Nanobody variants against a CRM domain-containing protein

The target is a CRM domain-containing protein from Nitrosomonadaceae.

Target sequence: MLEITLAHRLSLRSLAHTINPTVIVSKKGLSENIIKELDQRLRNHELIKIRVLIDDRGTREVLFTEICESLMAAPIQHVGKILIIYRPKPEETKNLAKNKFFKKRELRRTKRSFQS

Starting nanobody, numbered sequentially along the chain: EVQLVESGGGLVQPGGSLRLSCAASGGTSSSYSTGWFRQAPGKEREFVAAIFKKRGYTAYADSVKGRFTISADNSKNTAYLQMNSLKPEDTAVYYCAKFFGLLNADWGQGTLVTVSS

This is the structural model for those sequences.
Amino acid sequence: MLEITLAHRLSLRSLAHTINPTVIVSKKGLSENIIKELDQRLRNHELIKIRVLIDDRGTREVLFTEICESLMAAPIQHVGKILIIYRPKPEETKNLAKNKFFKKRELRRTKRSFQS
Amino acid sequence: EVQLVESGGGLVQPGGSLRLSCAASGGTSSSYSTGWFRQAPGKEREFVAAIFKKRGYTAYADSVKGRFTISADNSKNTAYLQMNSLKPEDTAVYYCAKFFGLLNADWGQGTLVTVSS
């Protein structure tokens, strides 16, 4: 799982109280499809809340660890039936958004060059 | 199908030590994490410790941190729970589980640990 400083974790806990759960884990527990969904959510939103419909806190702690290990995410907080996780977007992904725009312009320039 | 055989339970004095074993056979059990849970009379089953397949990360219930150590020997398909500084409150039936999420857990039959003077 991702390791972060205590100061960073505390700041993320403060931010998290303003966000809503985006994924629900049912009494059936974790699945490969849920892991894929969480991964996609983390690509778009670095900090997310997961609602877990399992009453036993010990079982929720196991799932919390399992999720963070699978996704290389940082565990931020487990409060009630809510799990809060963080994974920073890869710098490459942020640059790819800029690079897609730049590459589209570069491709147009390349076409003009070949016309010459 | 994974078959789980637990061993190592027994009667021990407070402050004593026990080592529980969970041997797995059959199926493709190497794909799953291993956990220990316990249930005392009149209480709900509670989490004790787990060792996760990916990177071998370990997690512990707060009540056992620093006293219990989970480990695994993948060549023997066996997980161990070393229990030190045992207290009467640790008295319970201890269950081994192989799991990926709750629905994919295979459970052993349990082994009784009694901590009494």

All structures and outcomes here come from computational prediction, and none is measured in an experiment.

1. The binder change p.Phe100Arg, in CDR3, decreases predicted affinity. It replaces an aromatic ring with a long, positively charged side chain. Neither the starting nanobody nor this variant is placed reliably on the target, so contacts cannot explain the difference. The starting design remains the parent sequence.

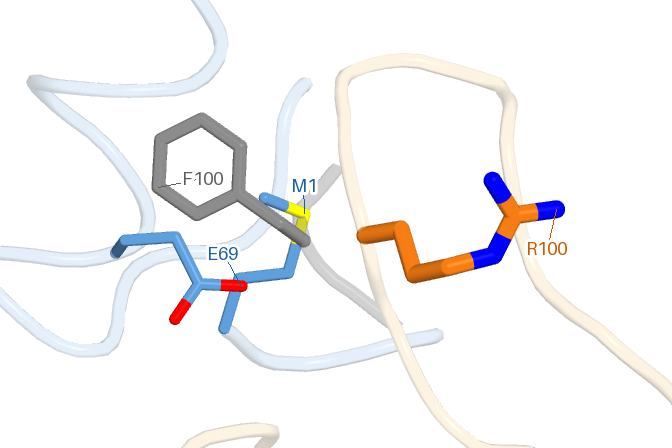
Binder change p.Phe100Arg near target Met1 and Glu69, with the old binder laid onto the new pose, the old side chain gray, the new one orange and target residues blue. Only one of the repeated predictions is pictured each time, with dashes for its possible hydrogen bonds; the description keeps to bonds found in a majority of the models.

2. With p.Phe52Met in CDR2, predicted affinity increases. The binder, previously without a dependable placement, now settles with Met52 against Thr65 on a target helix. Methionine is hydrophobic but more flexible than phenylalanine, and may adapt better to the helix surface. The change enters the parent sequence.

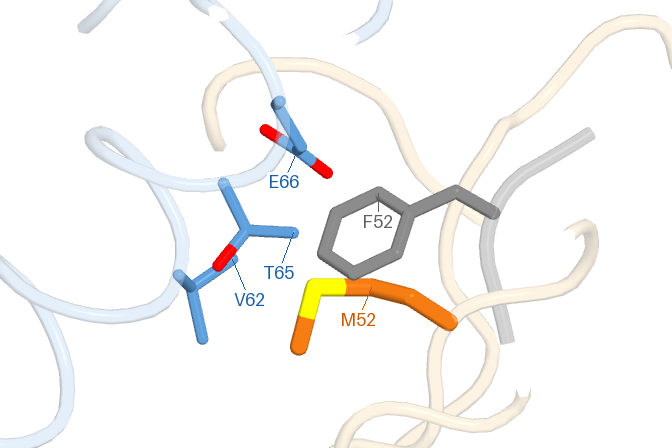
Binder change p.Phe52Met with target Val62, Thr65 and Glu66.

3. Also in CDR2, p.Arg55Val increases predicted affinity greatly. Arg55 forms salt bridges with target Glu3 and Glu69, lies against Glu3 and hydrogen-bonds to the Met1 backbone, whereas Val55 only grazes target Thr65 and Glu69. The gains appear elsewhere: binder Tyr57 now rests against and hydrogen-bonds to target Glu61, and binder Asp62 hydrogen-bonds to the backbone of target Arg57. Releasing the target's N-terminus may let the nanobody sit better along the helix. Val55 is carried forward.

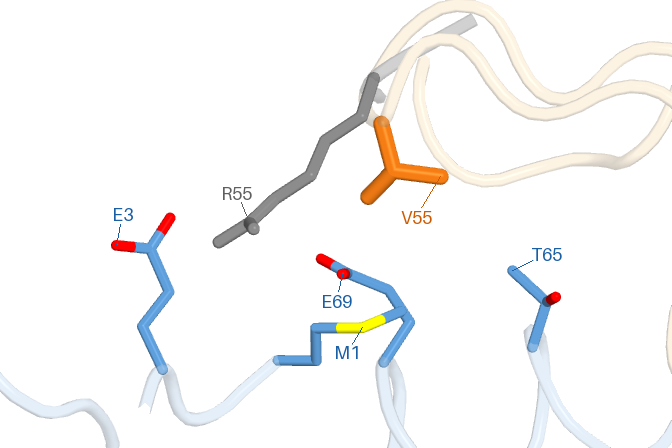
Binder change p.Arg55Val with target Met1, Glu3, Thr65 and Glu69.

4. The CDR3 change p.Leu102Thr brings a large decrease in predicted affinity. Leu102 nestles against target Thr59 and Leu63, while the threonine variant has no reliable binding orientation. A shorter, more polar side chain probably cannot cover this patch of the helix. Leu102 stays.

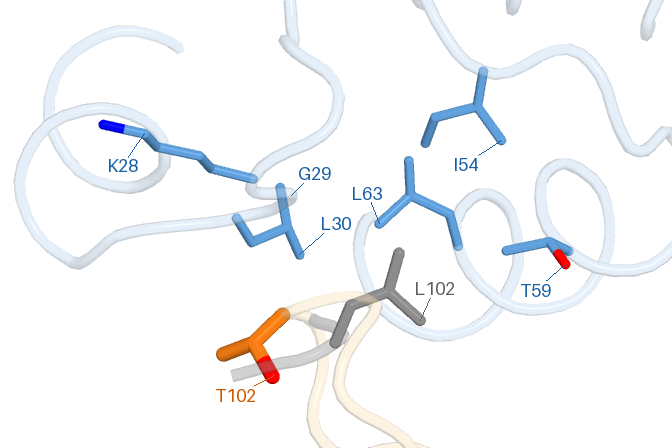
Binder change p.Leu102Thr with target Lys28, Gly29, Leu30, Ile54, Thr59 and Leu63.

5. With p.Gly101Tyr in CDR3, predicted affinity decreases sharply. Gly101 works through its backbone, which hydrogen-bonds to the target's Leu30 backbone and to Glu66. With tyrosine, the placement of the binder becomes uncertain. Glycine's small size and backbone freedom may be what allow such a close approach. The parent sequence is unchanged.

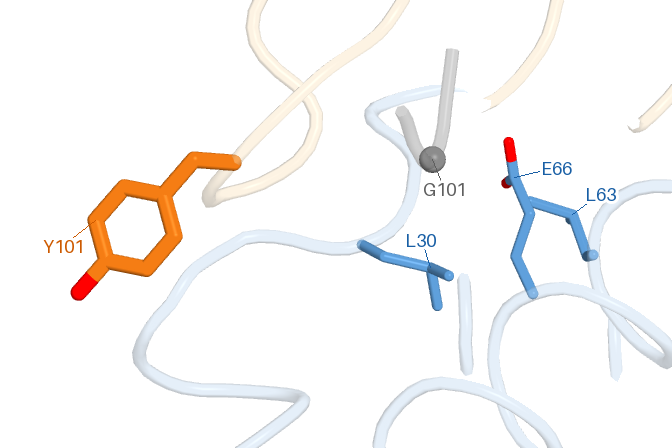
Binder change p.Gly101Tyr, laid onto the parent's pose, with target Leu30, Leu63 and Glu66.

6. The change p.Leu102Ile decreases predicted affinity greatly. Isoleucine still touches target Thr59 and Leu63, but the hydrogen bond from binder Asp62 to the target Arg57 backbone disappears. Branching closer to the backbone may shift the binder slightly, although the local contacts do not account for so large an effect. Leucine is retained.

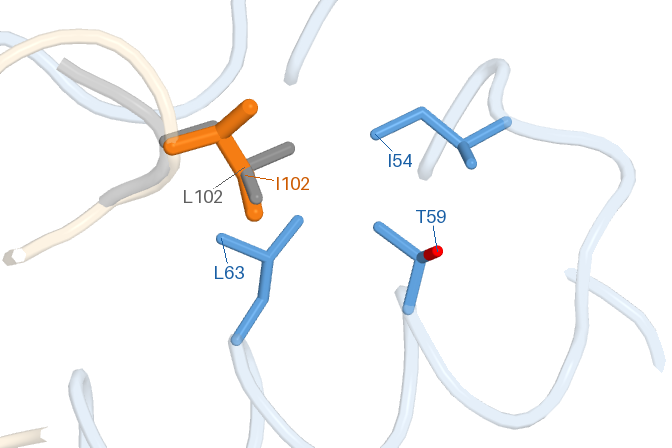
Binder change p.Leu102Ile with target Ile54, Thr59 and Leu63.

7. For p.Phe100Ile, the result is a steep decrease in predicted affinity. In the parent, Phe100 lies among target Leu30, Ile35, Glu66 and Ser70, linking a loop to neighbouring helical surfaces. The isoleucine variant cannot be positioned with confidence. Hydrophobicity alone seems insufficient here, and the ring's shape and reach probably matter. Phe100 stays.

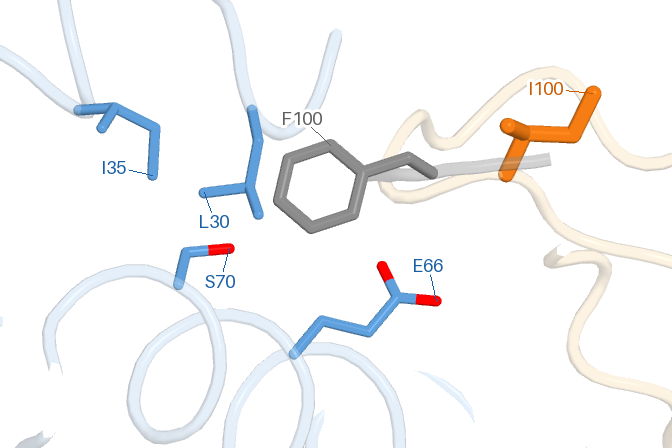
Binder change p.Phe100Ile with target Leu30, Ile35, Glu66 and Ser70.

8. In CDR1, p.Ser31Arg increases predicted affinity. Neither the small serine nor the positively charged arginine holds a consistent contact with the target. Elsewhere, binder Leu103 loses its packing against target Leu30 and the target's own Ser31. These contacts do not explain the improvement. Arg31 joins the parent sequence.

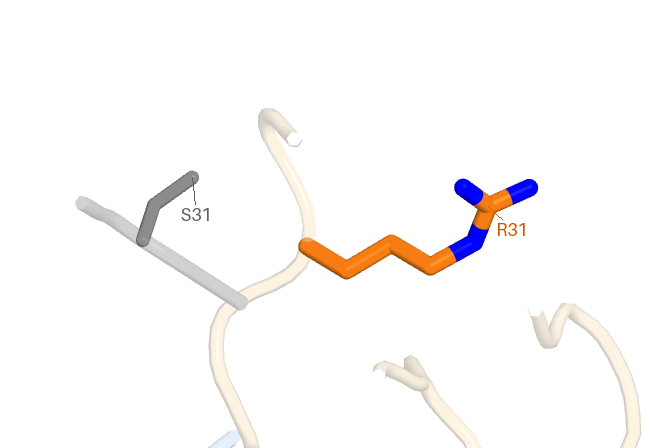
Binder change p.Ser31Arg, with the old binder laid onto the new pose and no target residue close enough to draw.

9. The change p.Leu102Gly causes a large decrease in predicted affinity. Removing the side chain takes away the group that meets target Thr59 and Leu63, and no dependable arrangement of the complex remains. Lost hydrophobic packing is a likely cause, perhaps compounded by a looser CDR3. The change is dropped.

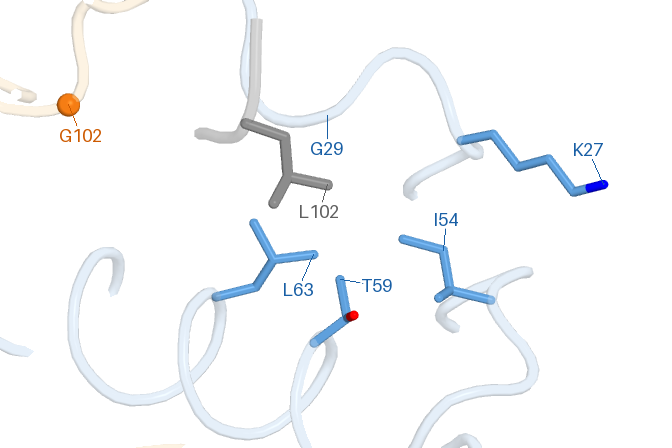
Binder change p.Leu102Gly, laid onto the parent's pose, with target Lys27, Gly29, Ile54, Thr59 and Leu63.

10. With p.Leu103Ile in CDR3, predicted affinity is essentially unchanged. Leu103 touches Lys28 in a target loop. Isoleucine keeps that contact and also reaches target Leu30 and Ser31, while binder Leu102 picks up target Gly29. Extra contact with this loop brings no evident benefit, and the parent sequence keeps Leu103.

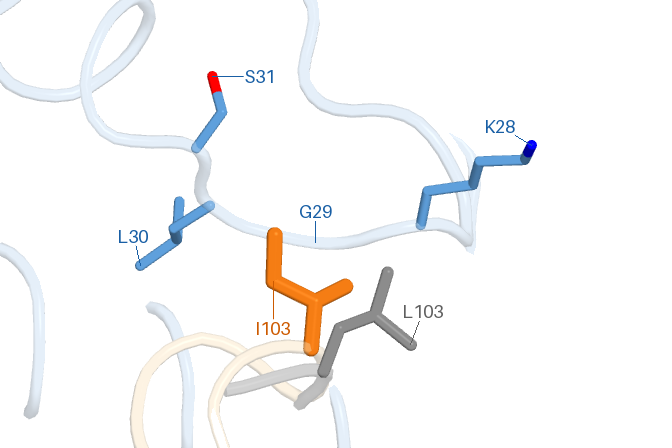
Binder change p.Leu103Ile with target Lys28, Gly29, Leu30 and Ser31.

11. The CDR2 change p.Tyr57Phe increases predicted affinity. In the current parent, Tyr57 rests only against target Thr65, whereas Phe57 spreads across Glu61, Val62 and Thr65. Without the hydroxyl, the ring may lie more snugly along the helix. The gain comes despite the loss of a salt bridge between binder Lys54 and target Glu69. Phe57 is carried forward.

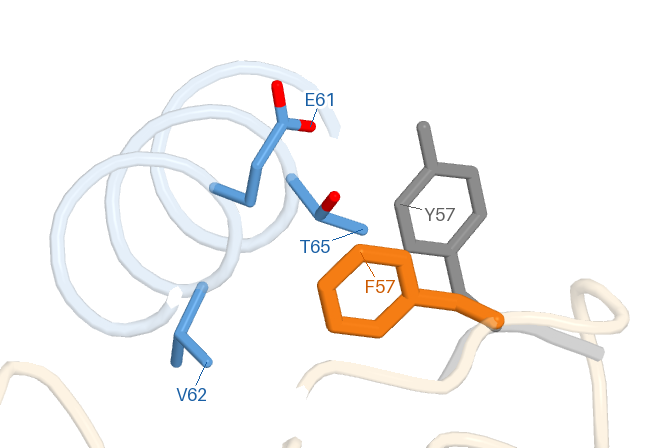
Binder change p.Tyr57Phe with target Glu61, Val62 and Thr65.

12. Nearby in CDR2, p.Ala59Val decreases predicted affinity strongly. Ala59 sits against target Gly58, and valine additionally reaches Val62. However, binder framework residue Phe47 loses target Thr59, and binder Asp62 loses both its packing with target Asp56 and its hydrogen bond to the Arg57 backbone. The added bulk probably wedges the framework away from this end of the helix. Ala59 stays.

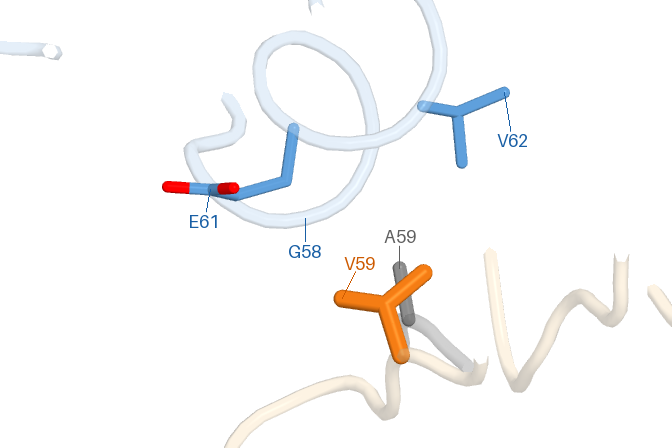
Binder change p.Ala59Val with target Gly58, Glu61 and Val62.

13. On the parent sequence that now carries Arg31 and Phe57, p.Gly101Tyr again decreases predicted affinity greatly. This time Tyr101 has defined contacts: it lies against target Leu30 and Ile35, hydrogen-bonds to Ser70 and keeps the backbone bond to Glu66. Glycine's backbone bond with Leu30 is gone, however. Binder Phe100 also loses Leu30, and binder Asp62 lets go of target Asp56 and Arg57. The new ring appears to displace more valuable interactions, and it is not kept.

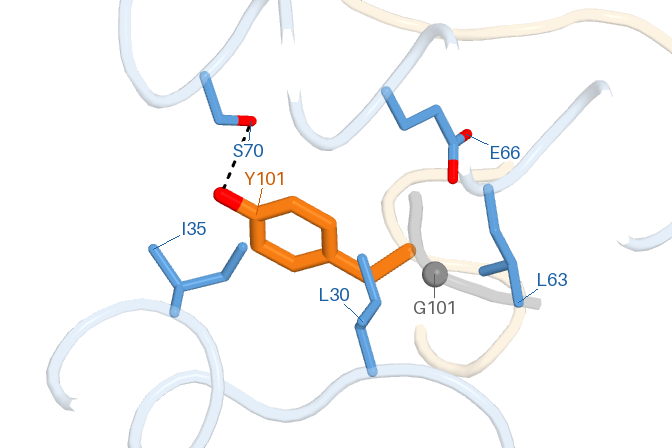
Binder change p.Gly101Tyr with target Leu30, Ile35, Leu63, Glu66 and Ser70.

14. Repeated on the current parent sequence, p.Leu103Ile leaves predicted affinity about level. Leucine and isoleucine both touch only target Lys28 here. Unlike position 102, this site seems indifferent to where the side chain branches. Leu103 remains.

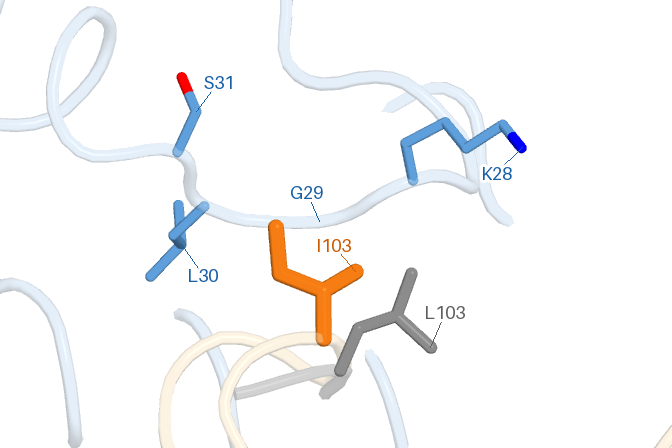
Binder change p.Leu103Ile beside target Lys28, Gly29, Leu30 and Ser31.

15. With Phe57 now present, p.Leu102Gly once more gives a large decrease in predicted affinity. Leucine's packing with target Thr59 and Leu63 gives way to a complex of uncertain geometry. The broader contact of Phe57 evidently cannot compensate for the missing side chain. The parent sequence stands.

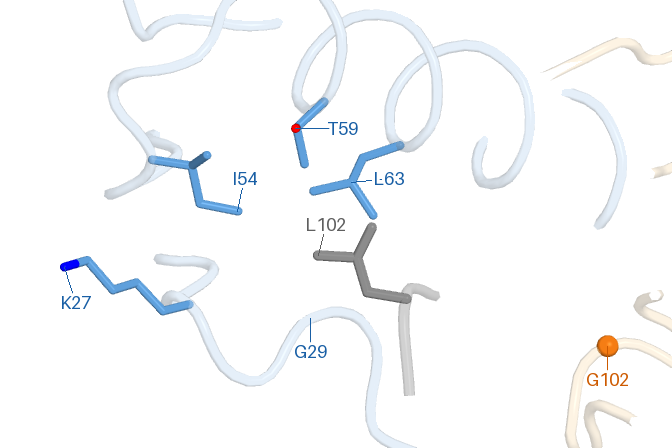
Binder change p.Leu102Gly, overlaid on the parent's pose, beside target Lys27, Gly29, Ile54, Thr59 and Leu63.

16. In CDR1, p.Ser33Asn decreases predicted affinity. Both serine and asparagine hydrogen-bond to target Glu66. Binder Leu103 gains contact with target Gly29, but binder Phe100 loses target Ser70 and binder Asp62 no longer packs against target Asp56. The longer side chain may preserve its bond at the cost of nudging other residues out of place. Ser33 is retained.

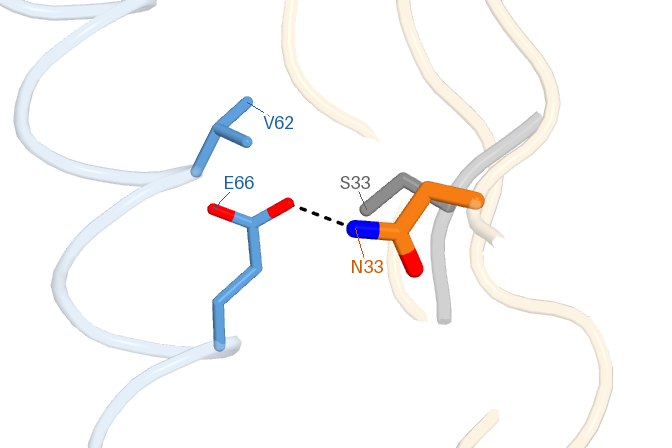
Binder change p.Ser33Asn with target Val62 and Glu66.

17. With p.Phe100Tyr, predicted affinity decreases sharply. Phenylalanine fits among target Leu30, Ile35, Glu66 and Ser70, while the tyrosine variant finds no trustworthy placement. The added hydroxyl may be too bulky or too polar for this partly hydrophobic site. Together with the isoleucine result, this suggests a close fit to phenylalanine, which stays.

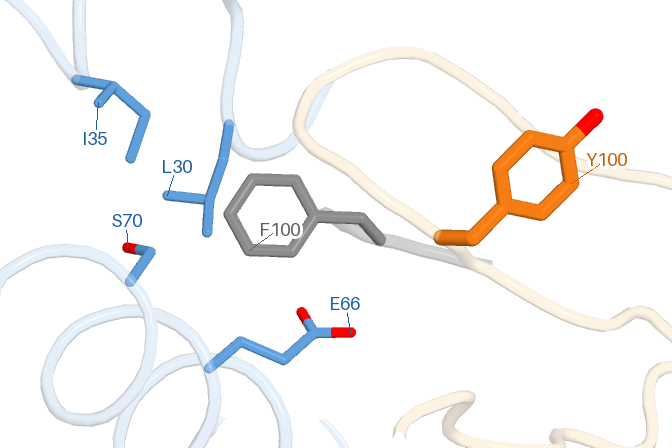
Binder change p.Phe100Tyr, laid onto the parent's pose, with target Leu30, Ile35, Glu66 and Ser70.

The best design overall is variant 11, which combines p.Ser31Arg, p.Phe52Met, p.Arg55Val and p.Tyr57Phe. Its predicted affinity is far higher than that of the starting nanobody, and its interface is modelled with confidence.

Final sequence: EVQLVESGGGLVQPGGSLRLSCAASGGTSSRYSTGWFRQAPGKEREFVAAIMKKVGFTAYADSVKGRFTISADNSKNTAYLQMNSLKPEDTAVYYCAKFFGLLNADWGQGTLVTVSS

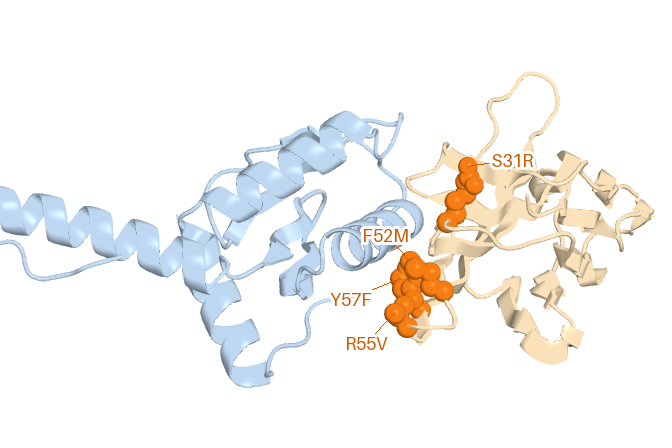
The whole final complex, with the target pale blue, the binder pale orange and the side chains that differ from the start as orange spheres.

Against this target, the predictions favor a binder that covers the helix from Arg57 to Ser70 and reaches the loop around Leu30. In CDR3 they favor Phe100 beside target Leu30 and Ile35, Gly101 for backbone hydrogen bonds to target Leu30 and Glu66, and Leu102 against target Thr59 and Leu63. Every replacement tried at these positions lowers predicted affinity, even conservative ones. Position 103 accepts either leucine or isoleucine.

Along the helix, the predictions favor nonpolar CDR2 side chains of suitable size: flexible Met52, compact Val55, aromatic Phe57 and small Ala59 opposite target Gly58. In CDR1, short Ser33 is preferred to asparagine as a partner for target Glu66, and Arg31 helps for reasons the contacts do not reveal. Binder Tyr32, Phe47, Asp62 and Phe99 also contribute contacts, though none is varied.

The predictions argue against adding bulk at binder positions 33, 59 and 101, and against disturbing the bond from binder Asp62 to the target Arg57 backbone, whose loss accompanies several large decreases. Extra contacts and salt bridges are poor guides on their own, since a side chain can gain them locally while the modelled interface as a whole gets worse.